# Fitting an antibody to a sugar-phosphate isomerase

A protein surface that mixes greasy side chains with charged ones poses a chemical problem. A binder gains by covering the nonpolar groups, but it pays for any polar group that it strips of water and leaves without a partner. Here that surface spans helices, strands and a loop of an archaeal RpiB/LacA/LacB family sugar-phosphate isomerase, and the binder is an antibody Fv.

Target sequence: MKKRVYIGADHRGFKLKNQLLEHLEKKYDVIDLGNTIYDKNDDYPIYATRVGLAVSEGKSFGILICGSGQGISIAANKVKGIRAALCENVKDAKLSRSDDDANIICLQGTTKLETAKKMIKTFIETKLKTKNKYKRRINQIKRLEK

Starting binder: VH: EVQLQESGPSLVKPSQTLSLTCSVTGDSLTKDYWSWIRKFPGNKLEYMGYIFSRGSTVYHPSLKSRISITRDTSKNQYYLQLNSVTTEDTATYYCARYDQEYWGQGTSVTVSS VL: DIVLTQSPATLSVTPGDSVSLSCRASQSIVFFLHWYQQKSHESPRLLIKYVEKSVSGIPSRFSGSGSGTDFTLSINSVETEDFGMYFCQQPGIIHVTFGGGTKLEIK

Backbone model:
């Protein structure tokens, strides 16, 4: 049984998203939440919301891509239950999981394909550290949503 | 102009499979994602599931064991199968684009002996 | 799951009246609420998305407001074509929730 992963991107992440889909579908049950066409007028908060809701309800992982990754990560974090991390490298992806239990990785649209593949693999496969301090801090983040 | 039209039987016996077709014109099934929704007697609406641009599906958890959504992109049609129906599956069934601006007319299905 | 509670269940009015329909969410939702109209023997029609955003082709007498857990659909000067069911909806991918509906009927 393949893990389910949700992916979304605006026009600035469109190319990278489509390239990643070909790779990810071999390993994961990937759901593309759009945009599925190139539309330079689309708005990244739409895709952050779709992926955020799906990840929050399904307790799965998400991938979001826009130009800088900043806006889409900010928008995703407004969705209850989401801890979205903007990552620029494999180390960021690892730490976002091991220390902060992120459930959405956000990428810049300019991230090199091979680097993005490694970042996503590390993000999904890295587990939360078991020490109580990490659980405490994550619970404090969750309380901010109330 | 996007148009959706449901078709299928109006009467199904308990324990059988309900099978419905949604025919789409004016848009492509591969462009976005598409849904089945039903309205029970008493005006309760329930989403049943989605079929996405690349053919994957997401189902409402309460229906997951009984529902199948499939498609034929060459006919621009997508389908609902609901197995092992009971009288509680009596409803009007709608197909709709995910943005909910375009719905079919709905088809009334009664599950009765 | 979020539960959406609509009130009143039925609202009887005379054409020309202005009315407000209520939708209350069981937990806070921000910008994730849509409103639909469904007339007898018709499919649902999207009226308002994201709490207050107008939809192309919908008369301006329809407007939405609210935040947190409390949301309102307002109809300024009800017309005879407005009678029917009104539903609020929280959109989603896995779980999509509709309110129980408010029936708007002629007095």
């Amino acid at each position: 049984m393949k893990k389910r992963v949700y992916i979304g991107a605006d026009h600035r992440g469109f190319k990278l998203k489509n390239q990643l889909l070909e790779h990810l579908e071999k390993k994961y049950d990937v759901i593309d939440l759009g945009n599925t066409i190139y539309d330079k007028n689309d708005d990244y908060p739409i895709y952050a919301t779709r992926v955020g809701l799906a990840v929050s309800e399904g307790k799965s992982f998400g991938i979001l891509i826009c130009g800088s990754g900043q806006g889409i990560s900010i928008a995703a974090n407004k969705v209850k239950g989401i801890r979205a991390a903007l990552c620029e490298n494999v180390k960021d992806a690892k730490l976002s999981r091991s220390d902060d239990d992120a459930n959405i990785i956000c990428l810049q649209g300019t991230t090199k394909l091979e680097t993005a593949k490694k970042m996503i693999k590390t993000f999904i496969e890295t587990k939360l550290k078991t020490k109580n301090k990490y659980k405490r801090r994550i619970n404090q983040i969750k309380r901010l949503e109330k | 102009e996007v148009q959706l039209q449901e078709s299928g039987p109006s009467l199904v016996k308990p324990s059988q499979t309900l099978s419905l077709t949604c025919s789409v014109t004016g848009d492509s099934l591969t462009k976005d994602y598409w849904s089945w929704i039903r309205k029970f007697p008493g005006n309760k609406l329930e989403y049943m599931g989605y079929i996405f641009s690349r053919g994957s599906t997401v189902y409402h958890p309460s229906l997951k064991s009984r529902i199948s959504i499939t498609r034929d992109t060459s006919k621009n049609q997508y389908y609902l199968q609901l197995n092992s129906v009971t009288t509680e599956d009596t409803a009007t069934y709608y197909c709709a684009r995910y943005d909910q601006e375009y719905w079919g007319q709905g088809t009334s299905v009664t599950v009765s002996s | 799951d979020i539960v959406l509670t609509q009130s009143p269940a039925t609202l009887s009015v005379t054409p020309g009246d202005s009315v407000s329909l209520s939708c209350r969410a069981s937990q806070s939702i921000v910008f994730f609420l849509h409103w639909y109209q469904q007339k007898s023997h018709e499919s649902p029609r999207l009226l308002i998305k994201y709490v207050e955003k107008s939809v192309s082709g919908i008369p301006s007498r329809f407007s939405g407001s609210g935040s947190g857990t409390d949301f309102t659909l307002s109809i300024n000067s009800v017309e005879t074509e407005d009678f029917g069911m009104y539903f609020c909806q929280q959109p989603g991918i896995i779980h999509v929730t509709f309110g129980g509906g408010t029936k708007l009927e002629i007095k």

Every structure and binding effect described here comes from computation, and none has been measured. Binder residues are marked VH or VL, and the others belong to the target. Numbering runs sequentially along each chain instead of following an antibody scheme. Each variant is made from the best design so far and compared with it.

## CDR-H2 and the light-chain loops

VH Ser53 only grazes Asp32 and Thr36, while VL Ile93 rests against Leu33 and Ala54. Is predicted binding worse or better with VH Ser53His/VL Ile93Pro?

Better, and both mutations are carried forward. The histidine lies against Asp32 and Thr36 and hydrogen-bonds to the aspartate. The proline keeps the isoleucine's partners and adds Arg50 and Leu53. Fuller contact at either position could explain the gain, but their contributions cannot be separated.

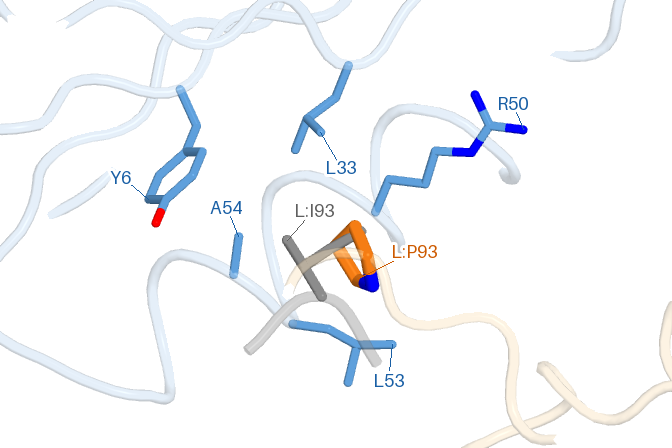
VL Ile93Pro, with the old side chain in gray, the new one in orange, and target residues including Leu33, Arg50, Leu53 and Ala54 in blue. Each close-up shows one of several predicted models, with close polar atoms joined by dashes; the text goes by what most predictions agree on, which may be fewer bonds.

VH His53 now bonds to Asp32, and VH Arg54 lies along Leu21 and forms a salt bridge with Glu25. Could VH His53Asn/Arg54His cost the binder some of its grip?

Yes, the modelled grip loosens greatly. The asparagine hardly reaches Asp32 or Thr36. The new histidine meets Glu25, Ile31 and Asp32 and bonds to the Val30 backbone, which apparently cannot repay the lost salt bridge, Leu21 contact and Asp32 hydrogen bond.

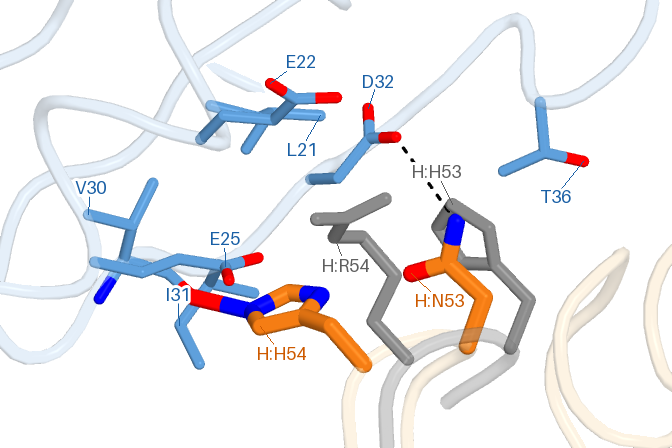
VH His53Asn/Arg54His, shown with the target's Leu21, Glu25, Val30, Asp32 and Thr36.

VL Phe32 covers Ile46, Thr49, Arg50 and Leu53 on a target helix, and VL His95 just brushes Glu57. Is it correct to say that VL Phe32Trp/His95Arg outperforms the best design so far?

No, it is predicted to bind less well. The tryptophan hydrogen-bonds to Thr49 but leaves Ile46, and the arginine forms a salt bridge with Glu57. These new polar links may not cover the cost of shedding water, though the contacts alone do not explain the decline.

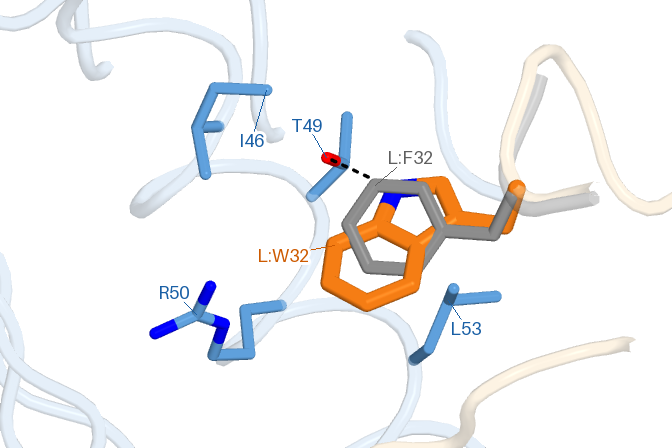
VL Phe32Trp beside the target's Ile46, Thr49, Arg50 and Leu53.

Suppose the budget covers only variants that improve binding. Does VL Phe32Leu, which replaces the same helix-covering ring, qualify?

It does not: computed binding is about flat, so phenylalanine stays. Leucine retains Thr49 and Arg50 but gives up Ile46 and Leu53, while several VH contacts rearrange. An aromatic ring seems to be dispensable here.

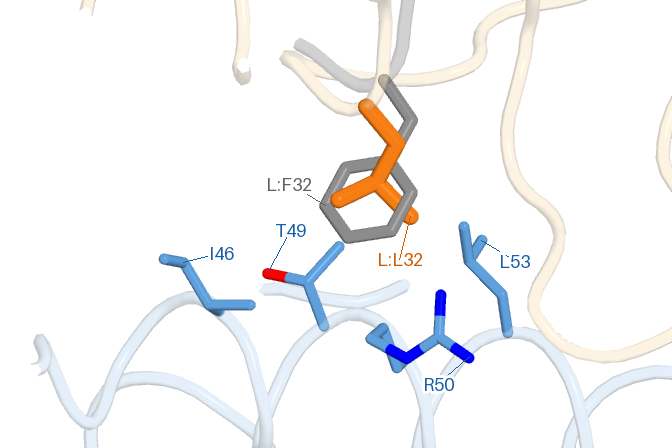
VL Phe32Leu with target residues Ile46, Thr49, Arg50 and Leu53.

VH Phe52 sits against Ile31 and Leu33, and VH Arg54 engages Leu21 and Glu25. True or false: VH Phe52Leu/Arg54Ser strengthens binding.

False; predicted binding becomes much weaker. The leucine merely skims Asp32 and the serine scarcely reaches Glu25, while VH Lys31 and VH Tyr33 also lose contacts. The smaller side chains probably sacrifice nonpolar cover and charge pairing together.

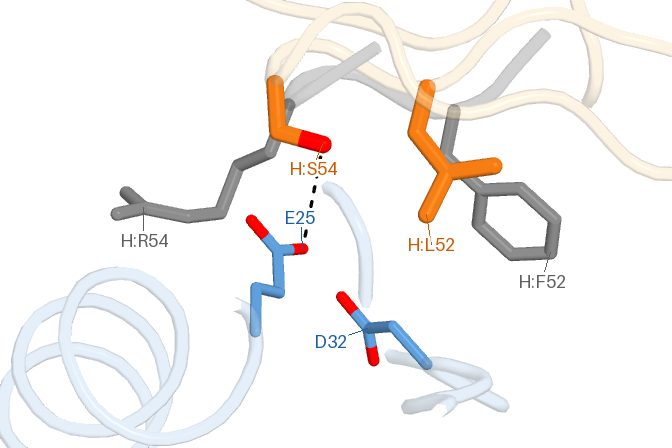
VH Phe52Leu/Arg54Ser near the target's Glu25 and Asp32, with the old binder laid onto the new pose.

Consider VH Arg54Thr/VL Phe32Trp, which changes both the partner of Leu21 and Glu25 and the ring over the helix. Is it worth making?

Probably not; binding is predicted to fall sharply. The threonine touches Glu25 and bonds to the Val30 backbone, but it offers no charge and misses Leu21. The tryptophan keeps Ile46 this time and loses Leu53. Removing the arginine is a plausible cause, although the tryptophan may contribute.

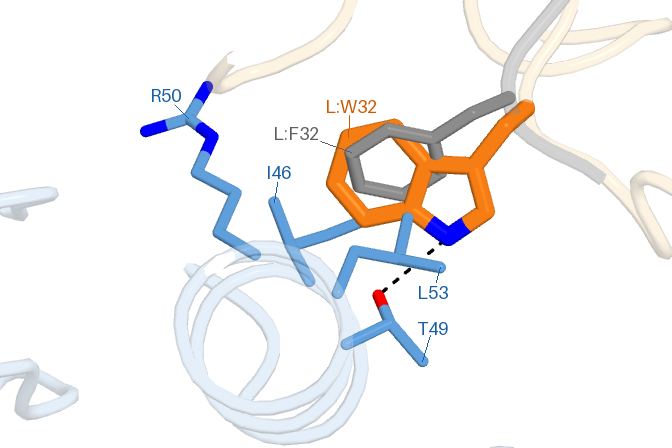
VL Phe32Trp in this variant, drawn with the target's Ile46, Thr49, Arg50 and Leu53.

VH Phe52Thr/Arg54Lys replaces the ring on Ile31 and Leu33 and offers Glu25 a different positive side chain. Is binding expected to be worse or better?

Far worse. The lysine touches Glu25 without forming a salt bridge or reaching Leu21, and the threonine makes only glancing contact with Ile31. Positive charge alone may be insufficient, but the simultaneous loss of the ring leaves that uncertain.

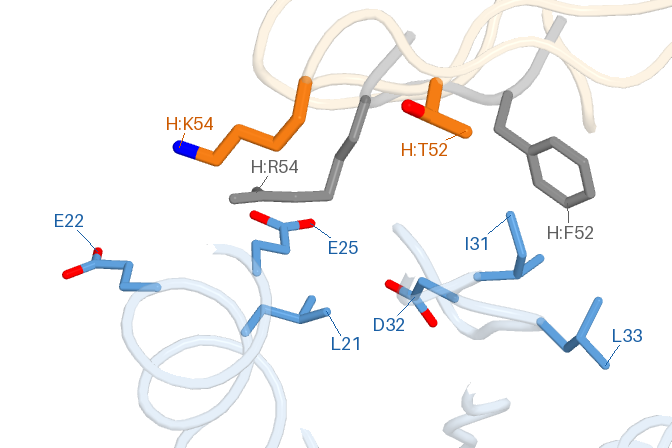
VH Phe52Thr/Arg54Lys among target residues Leu21, Glu25, Ile31 and Leu33.

VH Val58 has no consistent contact with the target in the best design so far. Could VH Val58Ile loosen the binder's hold?

No, the predicted hold tightens, and the mutation is kept. The isoleucine also lacks a steady partner in this comparison, although VL Phe31 gains contact with Thr49. The effect may be indirect, since the local contacts do not explain it.

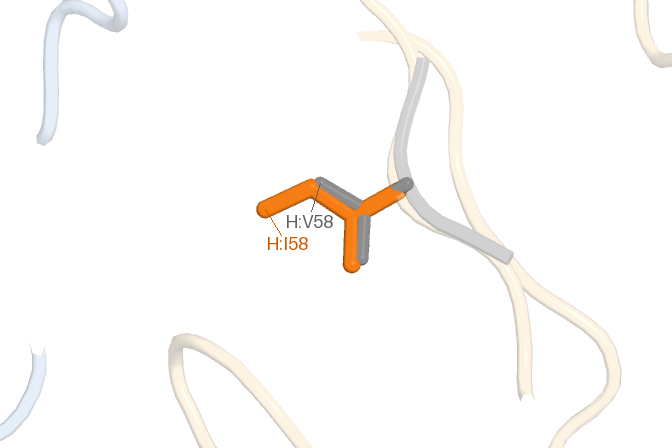
VH Val58Ile, with no target residue near enough to be drawn.

## Along the target's helices and strands

VL Phe31 lies over Pro45, Ile46 and Thr49, while VL Tyr50 touches Ile46 and hydrogen-bonds to Arg50. Is it fair to say that VL Phe31Tyr/Tyr50Gly binds better than the best design so far?

No, it underperforms in the prediction. Neither new residue stays in contact with the target, and VL Phe32 and VL Pro93 lose part of their hold on the helix. The original rings may support their neighbors as well as covering the surface themselves.

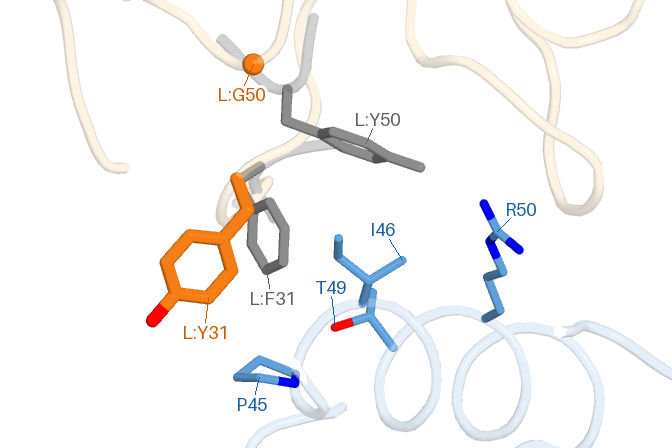
VL Phe31Tyr/Tyr50Gly with the target's Pro45, Ile46, Thr49 and Arg50.

VL Ile94 meets Tyr6, Ala54 and Glu57, and VL Phe31 covers the other end of the helix around Ile46. If only improvements earn a place, does VL Phe31Ile/Ile94Val get one?

It does not; computed binding goes down. The new isoleucine finds no lasting contact, and the valine keeps Tyr6 and Ala54 but loses Glu57. VL Tyr50 also loses its bond to Arg50. Uncovering the patch around Ile46 is a likely cost, shared with the previous variant.

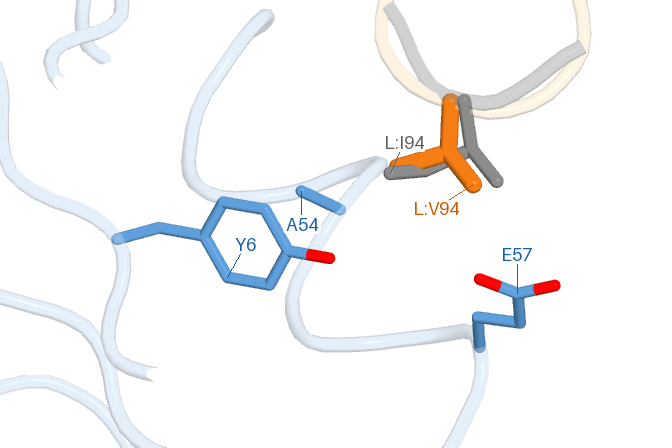
VL Ile94Val beside target residues Tyr6, Ala54 and Glu57.

VH Ser56 lightly brushes Val30 and Ile31, and VL Ile94 still meets Tyr6, Ala54 and Glu57. True or false: VH Ser56Lys/VL Ile94Val strengthens binding.

True, predicted binding improves, and both mutations are carried forward. The lysine lies against Ile31 and forms a salt bridge with Asp29, while the valine touches Ala54 and Glu57. A hydrocarbon stem with a charged tip plausibly suits this mixed strand, though neither mutation is tested alone.

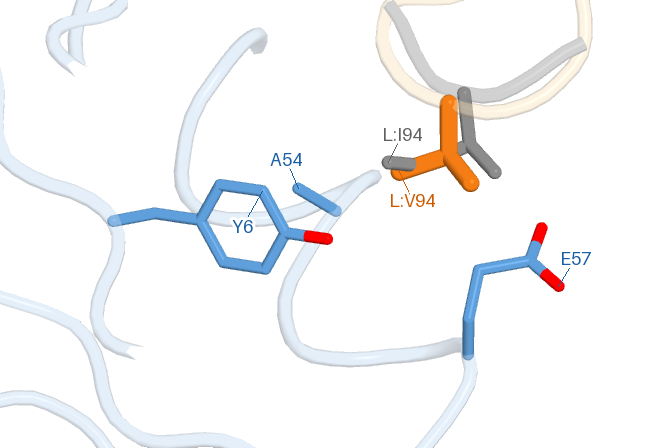
VL Ile94Val in this variant, shown with the target's Tyr6, Ala54 and Glu57.

VH Arg54 continues to engage Leu21 and Glu25, whereas VL Gly92 hardly reaches Leu53. Would VH Arg54Ile/VL Gly92Leu be worth a try?

Probably not; a large drop in binding is predicted. The leucine does settle against Leu53, but the isoleucine only skims Glu25 and Val30, and VH Lys31 and VH Tyr33 lose contacts. Added nonpolar contact apparently cannot offset the missing arginine, and the leucine may carry a cost of its own.

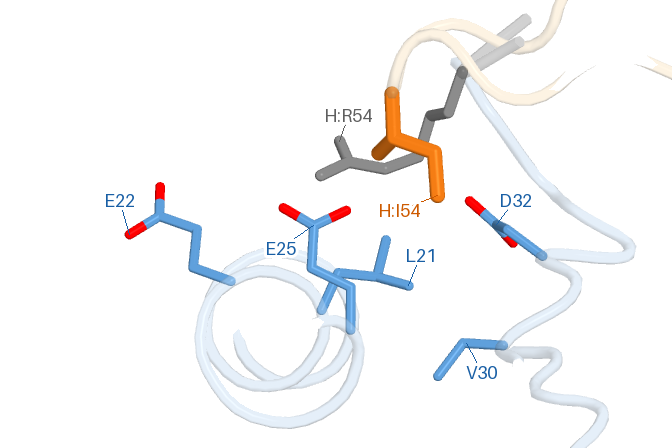
VH Arg54Ile with target residues including Leu21, Glu25 and Val30.

## CDR-H1 and the target loop

VH Tyr33 hydrogen-bonds to the backbone of Asp32, Leu33 and Gly34 and leans on Leu33 and Thr36. Is binding worse or better with VH Tyr33Trp?

Neither; it is predicted to be essentially unchanged, and tyrosine stays. Tryptophan gives up the backbone bonds but keeps Leu33 and Thr36 and extends to Arg50. Its broader ring may compensate for the lost bonds.

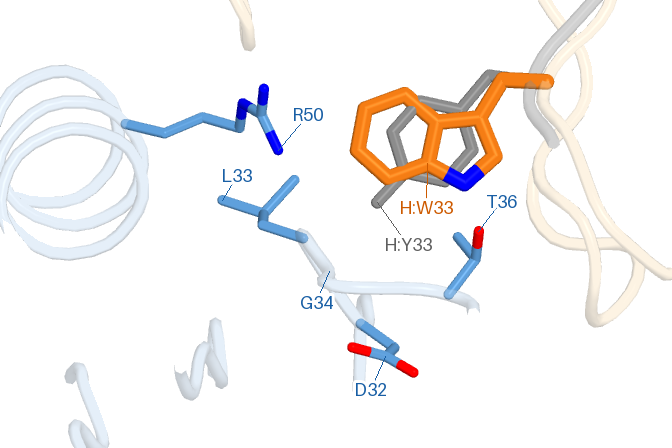
VH Tyr33Trp beside the target's Asp32, Leu33, Gly34, Thr36 and Arg50.

Could VH Tyr33Leu, replacing that same backbone-bonded tyrosine, cost the binder some grip?

Yes, the modelled grip loosens, and the mutation is dropped. Leucine makes only faint contact with Thr36. It supplies neither the hydrogen bonds of tyrosine nor the breadth of tryptophan, which probably accounts for the difference.

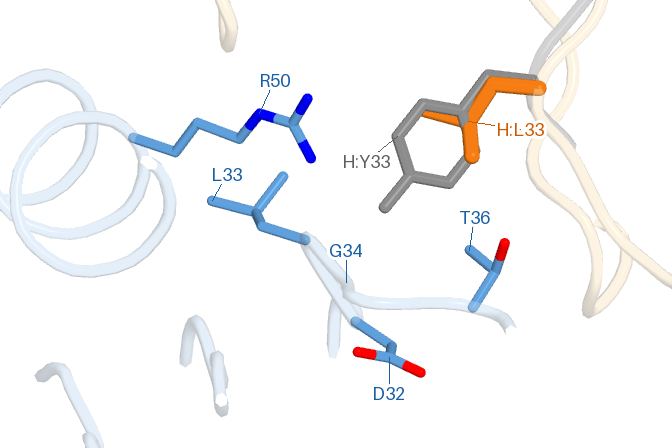
VH Tyr33Leu with target residues Asp32, Leu33, Gly34, Thr36 and Arg50.

## The interface as a whole

The best design overall carries VH Ser53His/Ser56Lys/Val58Ile and VL Ile93Pro/Ile94Val. It is predicted to bind far better than the starting design, and its interface is modelled with confidence.

Final binder: VH: EVQLQESGPSLVKPSQTLSLTCSVTGDSLTKDYWSWIRKFPGNKLEYMGYIFHRGKTIYHPSLKSRISITRDTSKNQYYLQLNSVTTEDTATYYCARYDQEYWGQGTSVTVSS VL: DIVLTQSPATLSVTPGDSVSLSCRASQSIVFFLHWYQQKSHESPRLLIKYVEKSVSGIPSRFSGSGSGTDFTLSINSVETEDFGMYFCQQPGPVHVTFGGGTKLEIK

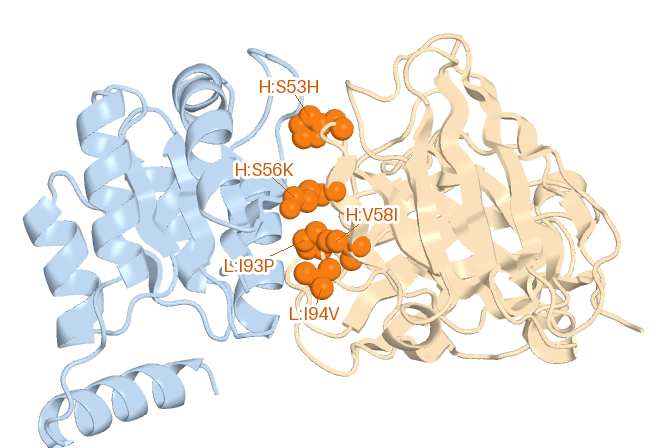
The whole final complex, with the target in pale blue, the binder in pale orange and the side chains that differ from the start as orange spheres.

In CDR-H2, the predictions favor pairing the target's acidic residues while covering their nonpolar neighbors. VH Arg54 serves Glu25 and Leu21, VH Lys56 serves Asp29 and Ile31, and VH His53 bonds to Asp32. VH Phe52 covers Ile31 and Leu33, and in the final model VH Ile58 also reaches Ile31. At the target loop, the VH Lys31 backbone bonds to Thr36, and VH position 33 does best with a large aromatic, either tyrosine or tryptophan.

Along the helix from Pro45 to Glu57, the predictions favor mostly nonpolar cover: the rings of VL Phe31 and VL Tyr50, phenylalanine or leucine at VL position 32, and the compact VL Pro93 and VL Val94.

They argue most strongly against replacing VH Arg54, since every variant that does so fares far worse, although each also carries a second mutation. With the same caveat, they disfavor shrinking VH Phe52, replacing VL Phe31 or VL Tyr50, and putting tryptophan at VL position 32. Leucine at VH position 33 is unfavorable on its own. A new hydrogen bond or salt bridge does not guarantee a predicted gain, so weigh it against the contacts that are given up.